# Reading a nanobody interface with a DUF559 domain-containing protein

Target, a DUF559 domain-containing protein from Chloroflexota (possibly one domain of it): MKDLFRTDDPFERLWNALREHRLRPLKNRLAGDYPVDITLRARGGYLGIRCIEDEAACESPAALLPERWQLLQLPVERIRHDLNGCLRQIGAALVELGGSVLGLPTAET

Starting nanobody: DVQLQASGGGSVQAGGSLRLSCVASQNIFDTYTMGWYRQVPGSQRERVALIYSTWISYAGSVEGRFTISRDNAKNSIYLQMNNLKPEDSAVYYCRANGIRQYWGQGTQVTVSS

Predicted complex (target, then binder):
């Protein structure tokens, strides 16, 4: 039996890590018309995550999202080199949204 | 709401140094990626440097000359800018980026040749 290797795709690494933390992420959803790579449920809505190559844009994405959606944009380079930091930031964002973060690292010390 | 207050801009000659500071009104560094952006009139704001915990990223045009740092006890980030060039002249903004985006008021940096 062979597991197909998902070698270096930062999206798949993040998605798998979220599953391992039992957060039940969803792939490739739309927040209204706005595409998000990963969706997490929070107590008041949804947290969308976009894996982005560049943070040059100054546009606020909040105006593009439906009510009860929030967006976190993570650079793919950070996912590659600091996956645990990405998980901590996601966990902190879920707490800010009133969600539970069982099993995720926190930013505490 | 989070307020960001940037300071430390000014005028220097090429080759000089400046240090920018940005104070956040709340402890947000666990939830938000902090950074510095700059803007020349008529252009989009461009990323200069980002920091989250121990992860740091620089724009290529400033790498090796600029250093971002943070002081969690003071809710502050800094940008040490060395070997300044005229093309570094811009309004510099600090930003907190997470599920919301907060911008500081700009601080002008002017580098004369």
């Amino acid at each position: 039996m062979k597991d197909l290797f998902r070698t270096d795709d930062p999206f798949e690494r993040l998605w798998n890590a979220l599953r391992e933390h039992r957060l039940r992420p969803l792939k490739n959803r739309l927040a209204g018309d706005y595409p998000v790579d990963i969706t997490l449920r929070a107590r008041g809505g949804y947290l969308g995550i976009r894996c982005i190559e560049d943070e040059a844009a100054c546009e606020s994405p909040a105006a593009l999202l439906p009510e009860r959606w929030q967006l976190l944009q993570l650079p793919v380079e950070r996912i590659r080199h600091d996956l645990n930091g990405c998980l901590r930031q996601i966990g902190a964002a879920l707490v800010e949204l009133g969600g539970s973060v069982l099993g995720l690292p926190t930013a505490e010390t | 709401d989070v307020q960001l207050q940037a300071s430390g801009g000014g005028s220097v000659q090429a080759g000089g140094s400046l240090r920018l500071s940005c104070v956040a009104s709340q402890n947000i560094f666990d939830t938000y990626t902090m950074g510095w952006y700059r803007q020349v009139p008529g252009s989009q704001r461009e990323r200069v440097a980002l920091i989250y915990s121990t992860w740091i990223s620089y724009a290529g045009s400033v790498e090796g000359r600029f250093t971002i740092s943070r002081d969690n006890a003071k809710n502050s980030i800094y940008l040490q800018m060395n070997n300044l060039k005229p093309e570094d002249s811009a309004v510099y903004y600090c930003r907190a980026n997470g599920i919301r985006q907060y911008w500081g008021q700009g601080t002008q940096v002017t580098v004369s040749s």

The site centres on a helical face of the target that includes Arg78, Gln89 and Glu96, with a loop around Cys58 alongside. The binder meets it mainly through its three variable loops, CDR1, CDR2 and CDR3. Numbering is sequential along each chain and follows no antibody scheme.

All structures and binding effects here are predicted from computer models, not measured. Each mutant adds one binder substitution to the running best, initially the starting nanobody, and is compared with it.

## The three loops against the target

Q: Does p.Asn97Leu make the binder bind the target better?

A: No, it is predicted to bind worse. Binder Asn97, in CDR3, only grazes target Glu55 and Gln89, yet the leucine mutant has no reliable pose. A hydrophobic side chain may sit poorly among these polar neighbours.

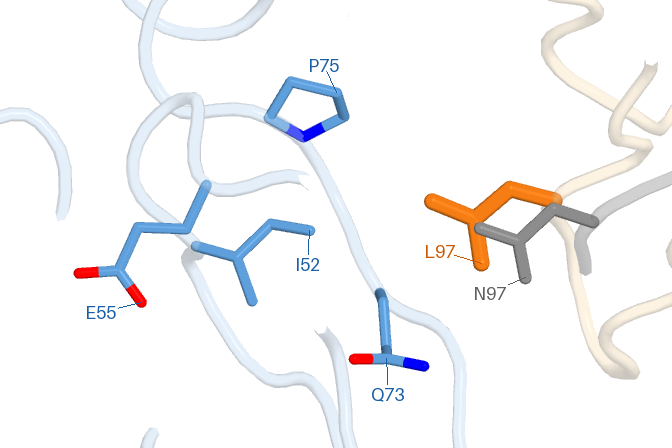
Substitution p.Asn97Leu near target Glu55, Gln73 and Pro75, with the old side chain gray, the new one orange and target residues blue. These views use one predicted model apiece and draw its polar contacts as dashes; the discussion ignores those that don't recur across predictions.

Q: Does p.Ser53Pro confer improved recognition of the target?

A: No, predicted recognition worsens. Binder Ser53, in CDR2, just brushes target Arg88, and with proline the complex cannot be modelled confidently. Proline restricts the backbone and removes an amide hydrogen, which may distort the loop.

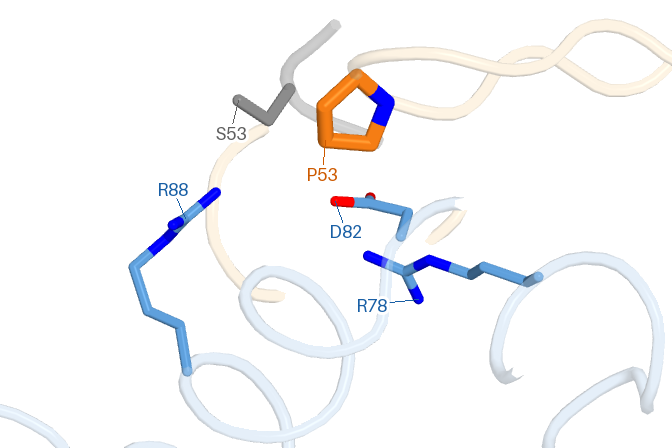
Substitution p.Ser53Pro with target Arg78, Asp82 and Arg88.

Q: Does p.Asp30Met make the binder–target association less stable?

A: No, predicted stability is about the same, and the substitution is not kept. Both side chains at this CDR1 position rest against target Ala107, suggesting that the contact needs no charge.

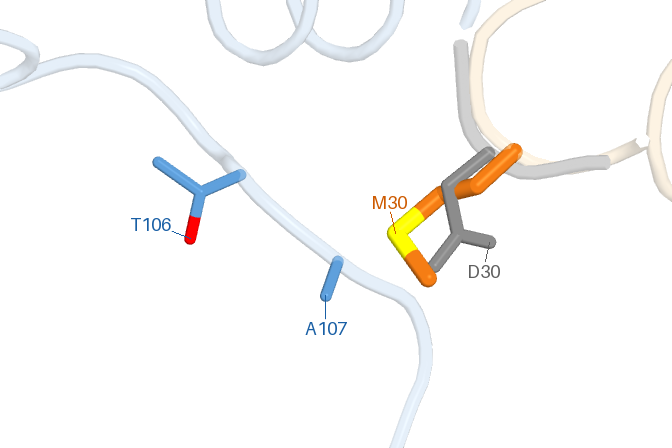
Substitution p.Asp30Met beside target Thr106 and Ala107.

Q: Does p.Tyr52Arg give tighter binding?

A: No, predicted binding is far weaker. Binder Tyr52, in CDR2, lies against target Arg78, Gly85 and Gln89 and hydrogen-bonds to the Gln89 backbone. Arginine yields no dependable pose, probably because a flexible, charged chain cannot replace the flat ring.

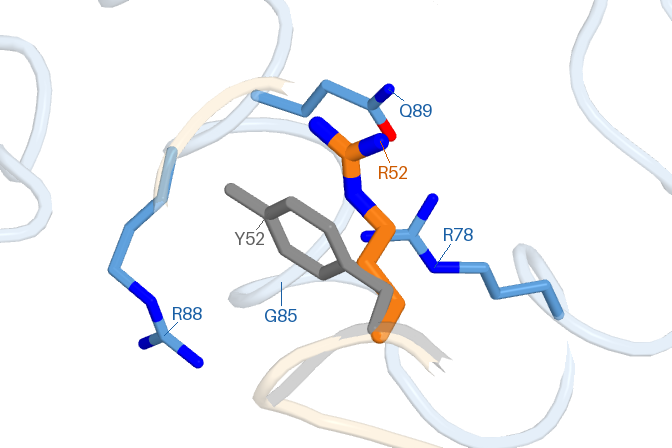
Substitution p.Tyr52Arg, laid onto the earlier design's pose, with target Arg78, Gly85, Arg88 and Gln89.

## CDR3 and the aromatic residues of CDR2

Q: Does p.Ile99Thr improve recognition?

A: No, predicted recognition is essentially unaffected, so Ile99 stays in CDR3. Isoleucine packs against target Glu96 and Leu97, whereas threonine meets target Gln70. Binder Tyr32 and Arg100 lose their hydrogen bond and salt bridge to target Glu96. Meanwhile, binder Ser57 gains a hydrogen bond to target Glu77, and binder Arg95 a salt bridge to target Glu55. These changes may cancel out.

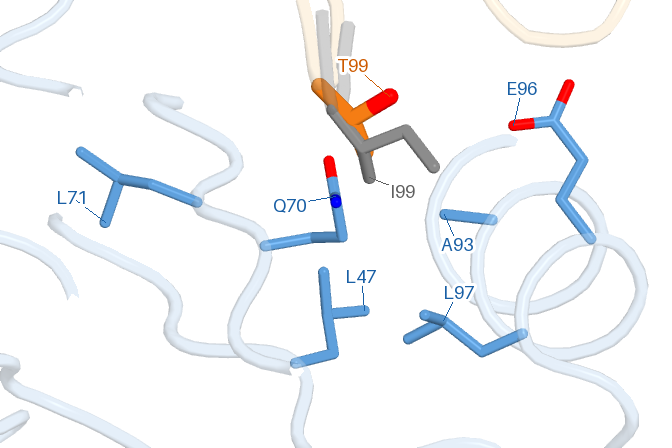
Substitution p.Ile99Thr among target Gln70, Leu71, Ala93, Glu96 and Leu97.

Q: Does p.Trp55Ser destabilize the association?

A: Yes, the modelled association is far less stable. Binder Trp55, in CDR2, covers target Arg78 and Asp82, and the serine mutant has no convincing placement. Serine presumably offers too little surface to replace the indole ring.

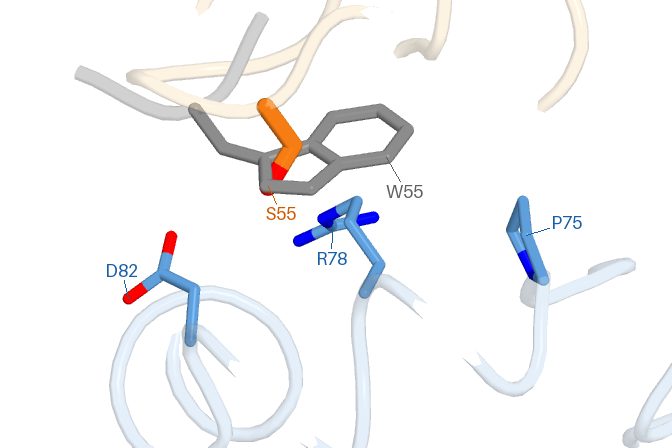
Substitution p.Trp55Ser with target Pro75, Arg78 and Asp82.

Q: Does p.Asn97Glu make the binder bind better?

A: Yes, predicted binding goes up, and this mutant becomes the running best. Asparagine grazes target Glu55 and Gln89, while glutamate grazes target Gln73 and Gln89. Such light contacts do not explain the gain, though the leucine result also suggests that this position prefers a polar residue.

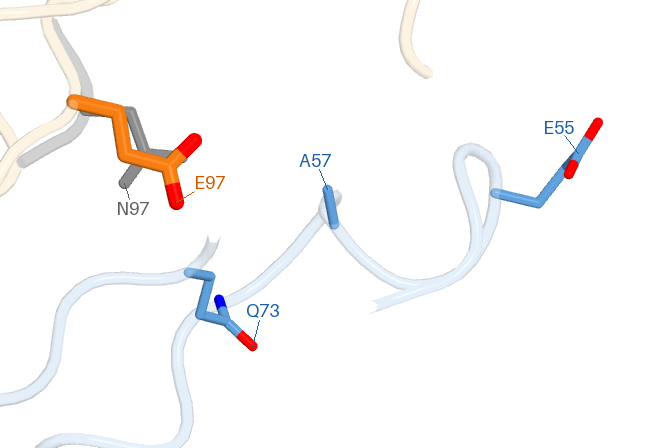
Substitution p.Asn97Glu near target Glu55, Ala57 and Gln73.

Q: Does p.Tyr52Asp confer improved recognition?

A: No, predicted recognition is far worse. Tyrosine packs against target Arg78, Gly85 and Gln89, while aspartate leaves the pose uncertain. Both charges fare badly here, which points to the missing ring as the likely cause.

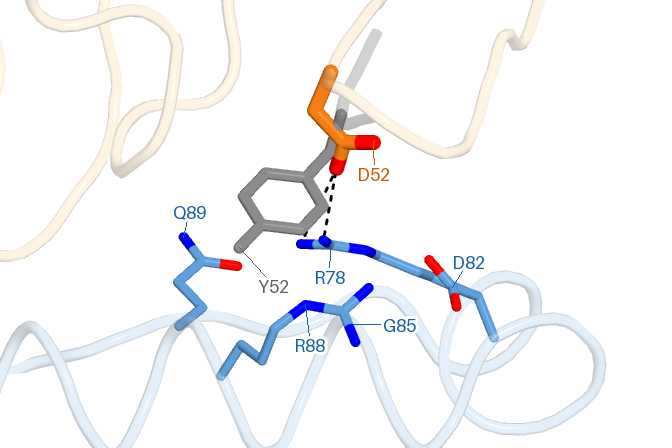
Substitution p.Tyr52Asp with target Arg78, Asp82, Gly85 and Gln89.

## Around target Glu55 and along the helices

Q: Does p.Leu50Ser make the association less stable?

A: No, it is predicted to become more stable, and Ser50 joins Glu97 in the running best. Binder Leu50, in CDR2, makes no consistent target contact, but serine hydrogen-bonds to target Glu55. A small hydroxyl group plausibly suits that carboxylate, enough to outweigh a hydrogen bond lost between binder Thr33 and target Arg78.

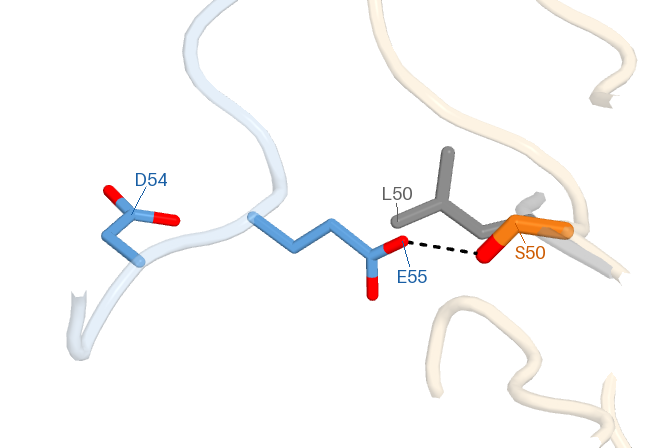
Substitution p.Leu50Ser beside target Asp54 and Glu55.

Q: Does p.Asp30Asn strengthen binding?

A: No, predicted binding stays about the same, and Asp30 remains. Packing against target Ala107 gives way to a faint touch on target Glu108. As with methionine, this CDR1 position seems to matter little.

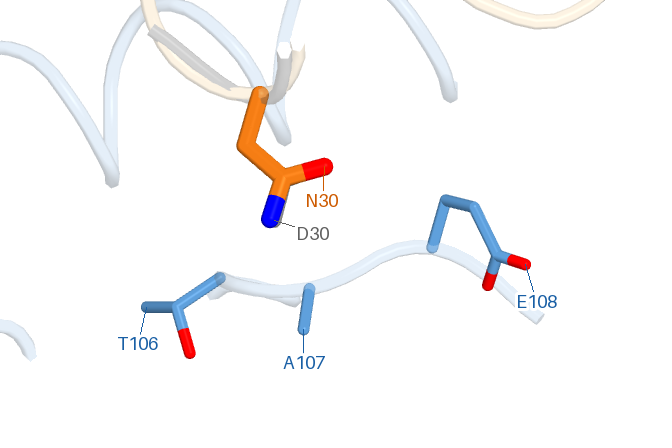
Substitution p.Asp30Asn near target Thr106, Ala107 and Glu108.

Q: Does p.Trp55Val help the binder recognize the target?

A: No, predicted recognition worsens. Valine keeps tryptophan's contact with target Arg78 but loses the one with Asp82, although binder Thr33 regains its hydrogen bond to target Arg78. The drop is smaller than with serine, suggesting that a small hydrophobic group does part of the ring's job.

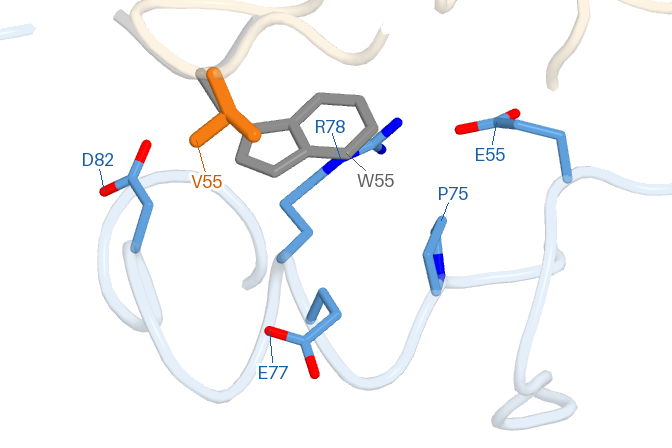
Substitution p.Trp55Val with target Pro75, Glu77, Arg78 and Asp82.

Q: Does p.Gly98Tyr make the association less stable?

A: Yes, the predicted association is far less stable. Binder Gly98, in CDR3, lightly touches target Leu71, Leu72 and Gln89, and the tyrosine mutant cannot be placed with confidence. There may be no room for a ring, or the loop may need glycine's flexibility.

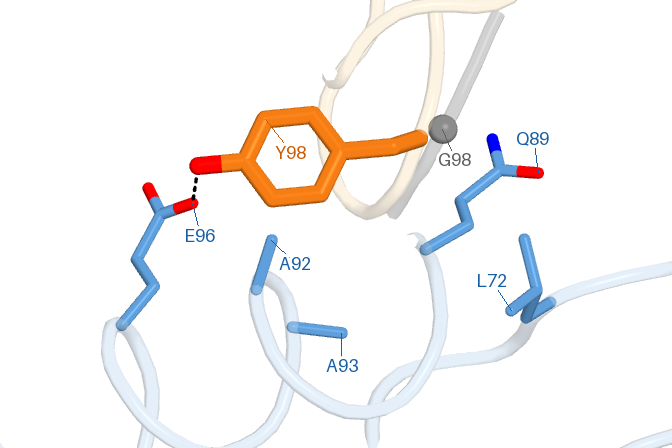
Substitution p.Gly98Tyr among target Leu72, Gln89, Ala92, Ala93 and Glu96.

Q: Does p.Thr31Tyr make the binder bind better?

A: Yes, predicted binding rises, and Tyr31 is carried forward with Ser50 and Glu97. This CDR1 position keeps its backbone hydrogen bond to target Gln89 and its packing against Ala92, and now also reaches target Glu96. The ring probably helps by covering more of the helix.

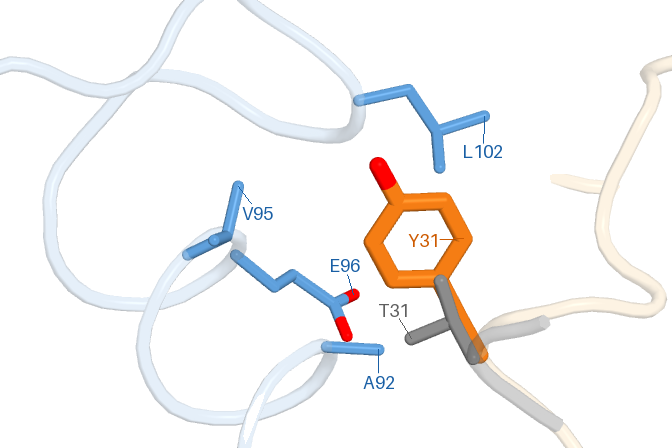
Substitution p.Thr31Tyr with target Ala92, Val95 and Glu96.

## The side facing the target's Glu55–Ser60 loop

Q: Does p.Arg95Ile confer improved recognition?

A: No, predicted recognition falls sharply. Binder Arg95, in CDR3, hydrogen-bonds to the backbone of target Ala57 and Cys58 and packs against Cys58, while isoleucine makes no lasting contact. Binder Tyr37 also loses its hydrogen bond to the target Glu55 backbone, and binder Gln101 leaves target Ser60. Binder Trp55 trades target His81 for Pro75, and binder Thr33 regains its bond to target Arg78. Arginine's reach and hydrogen-bond donors seem to secure this target loop.

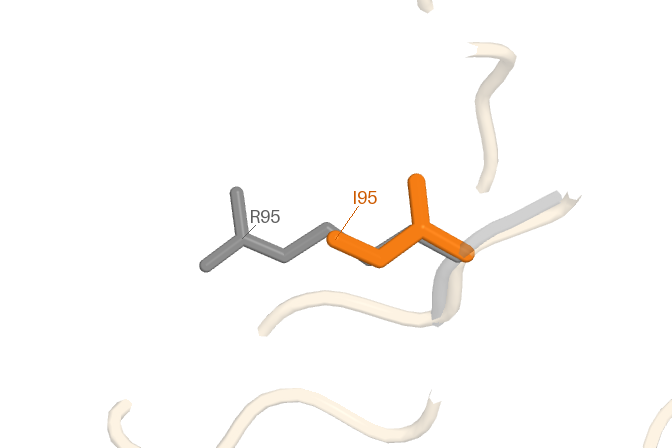
Substitution p.Arg95Ile, with the old binder laid onto the new pose and no target residue close enough to draw.

Q: Does p.Ile56Thr destabilize the association?

A: No, computed stability is about the same, and Ile56 stays. Neither residue at this CDR2 position holds a regular target contact. Binder Tyr37 loses its bond to the target Glu55 backbone, so that bond alone appears dispensable.

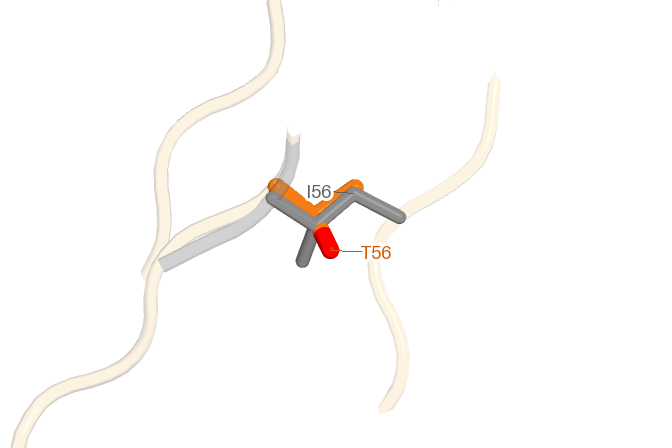
Substitution p.Ile56Thr, with no target residue close enough to draw.

Q: Does p.Ser57Leu give tighter binding?

A: No, it is predicted to bind far worse. Binder Ser57, in CDR2, skims target Glu55, whereas leucine has no persistent contact. Binder Tyr37 and Ser50 both lose their hydrogen bonds to target Glu55, suggesting that the bulkier side chain disturbs this polar cluster.

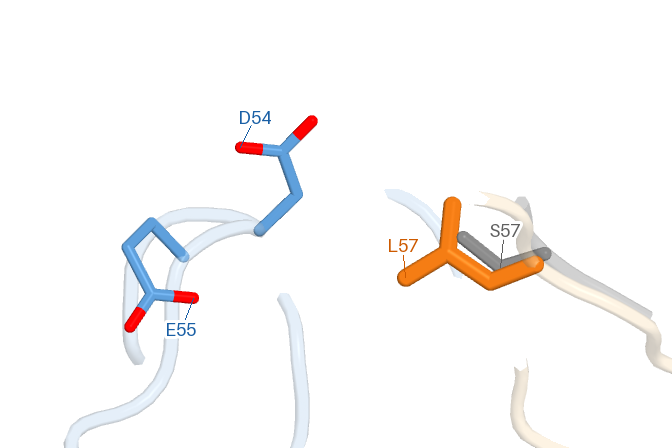
Substitution p.Ser57Leu beside target Asp54 and Glu55.

## What this target wants from a binder

The best design carries p.Thr31Tyr + p.Leu50Ser + p.Asn97Glu. It is predicted to bind far better than the starting nanobody, with a confidently modelled interface.

Final sequence: DVQLQASGGGSVQAGGSLRLSCVASQNIFDYYTMGWYRQVPGSQRERVASIYSTWISYAGSVEGRFTISRDNAKNSIYLQMNNLKPEDSAVYYCRAEGIRQYWGQGTQVTVSS

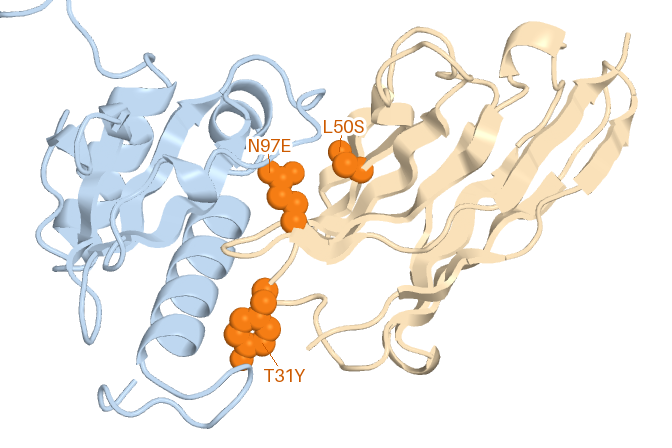
The whole final complex, with the target pale blue, the binder pale orange and side chains that differ from the start as orange spheres.

On the helical face, the predictions favor aromatic rings: binder Tyr52 against target Arg78, Gly85 and Gln89, binder Trp55 over target Glu77, Arg78, His81 and Asp82, and binder Tyr31 against target Ala92 and Glu96. Binder Thr33 adds a hydrogen bond to target Gln89, while binder Tyr32 and Arg100 engage target Glu96.

At the neighbouring target loop, they favor polar partners: binder Arg95 for the backbone of target Ala57 and Cys58, and binder Ser50 for target Glu55, which also forms a salt bridge with binder framework residue Arg47. Glutamate is preferred at binder position 97, for reasons the contacts leave open.

Binder positions 30, 56 and 99 tolerate the substitutions tried, without gain. The predictions argue against replacing the ring at binder position 52 with a charge, shrinking Trp55, putting proline at 53, adding bulk at 57 or 98, or placing an aliphatic side chain at 95 or 97.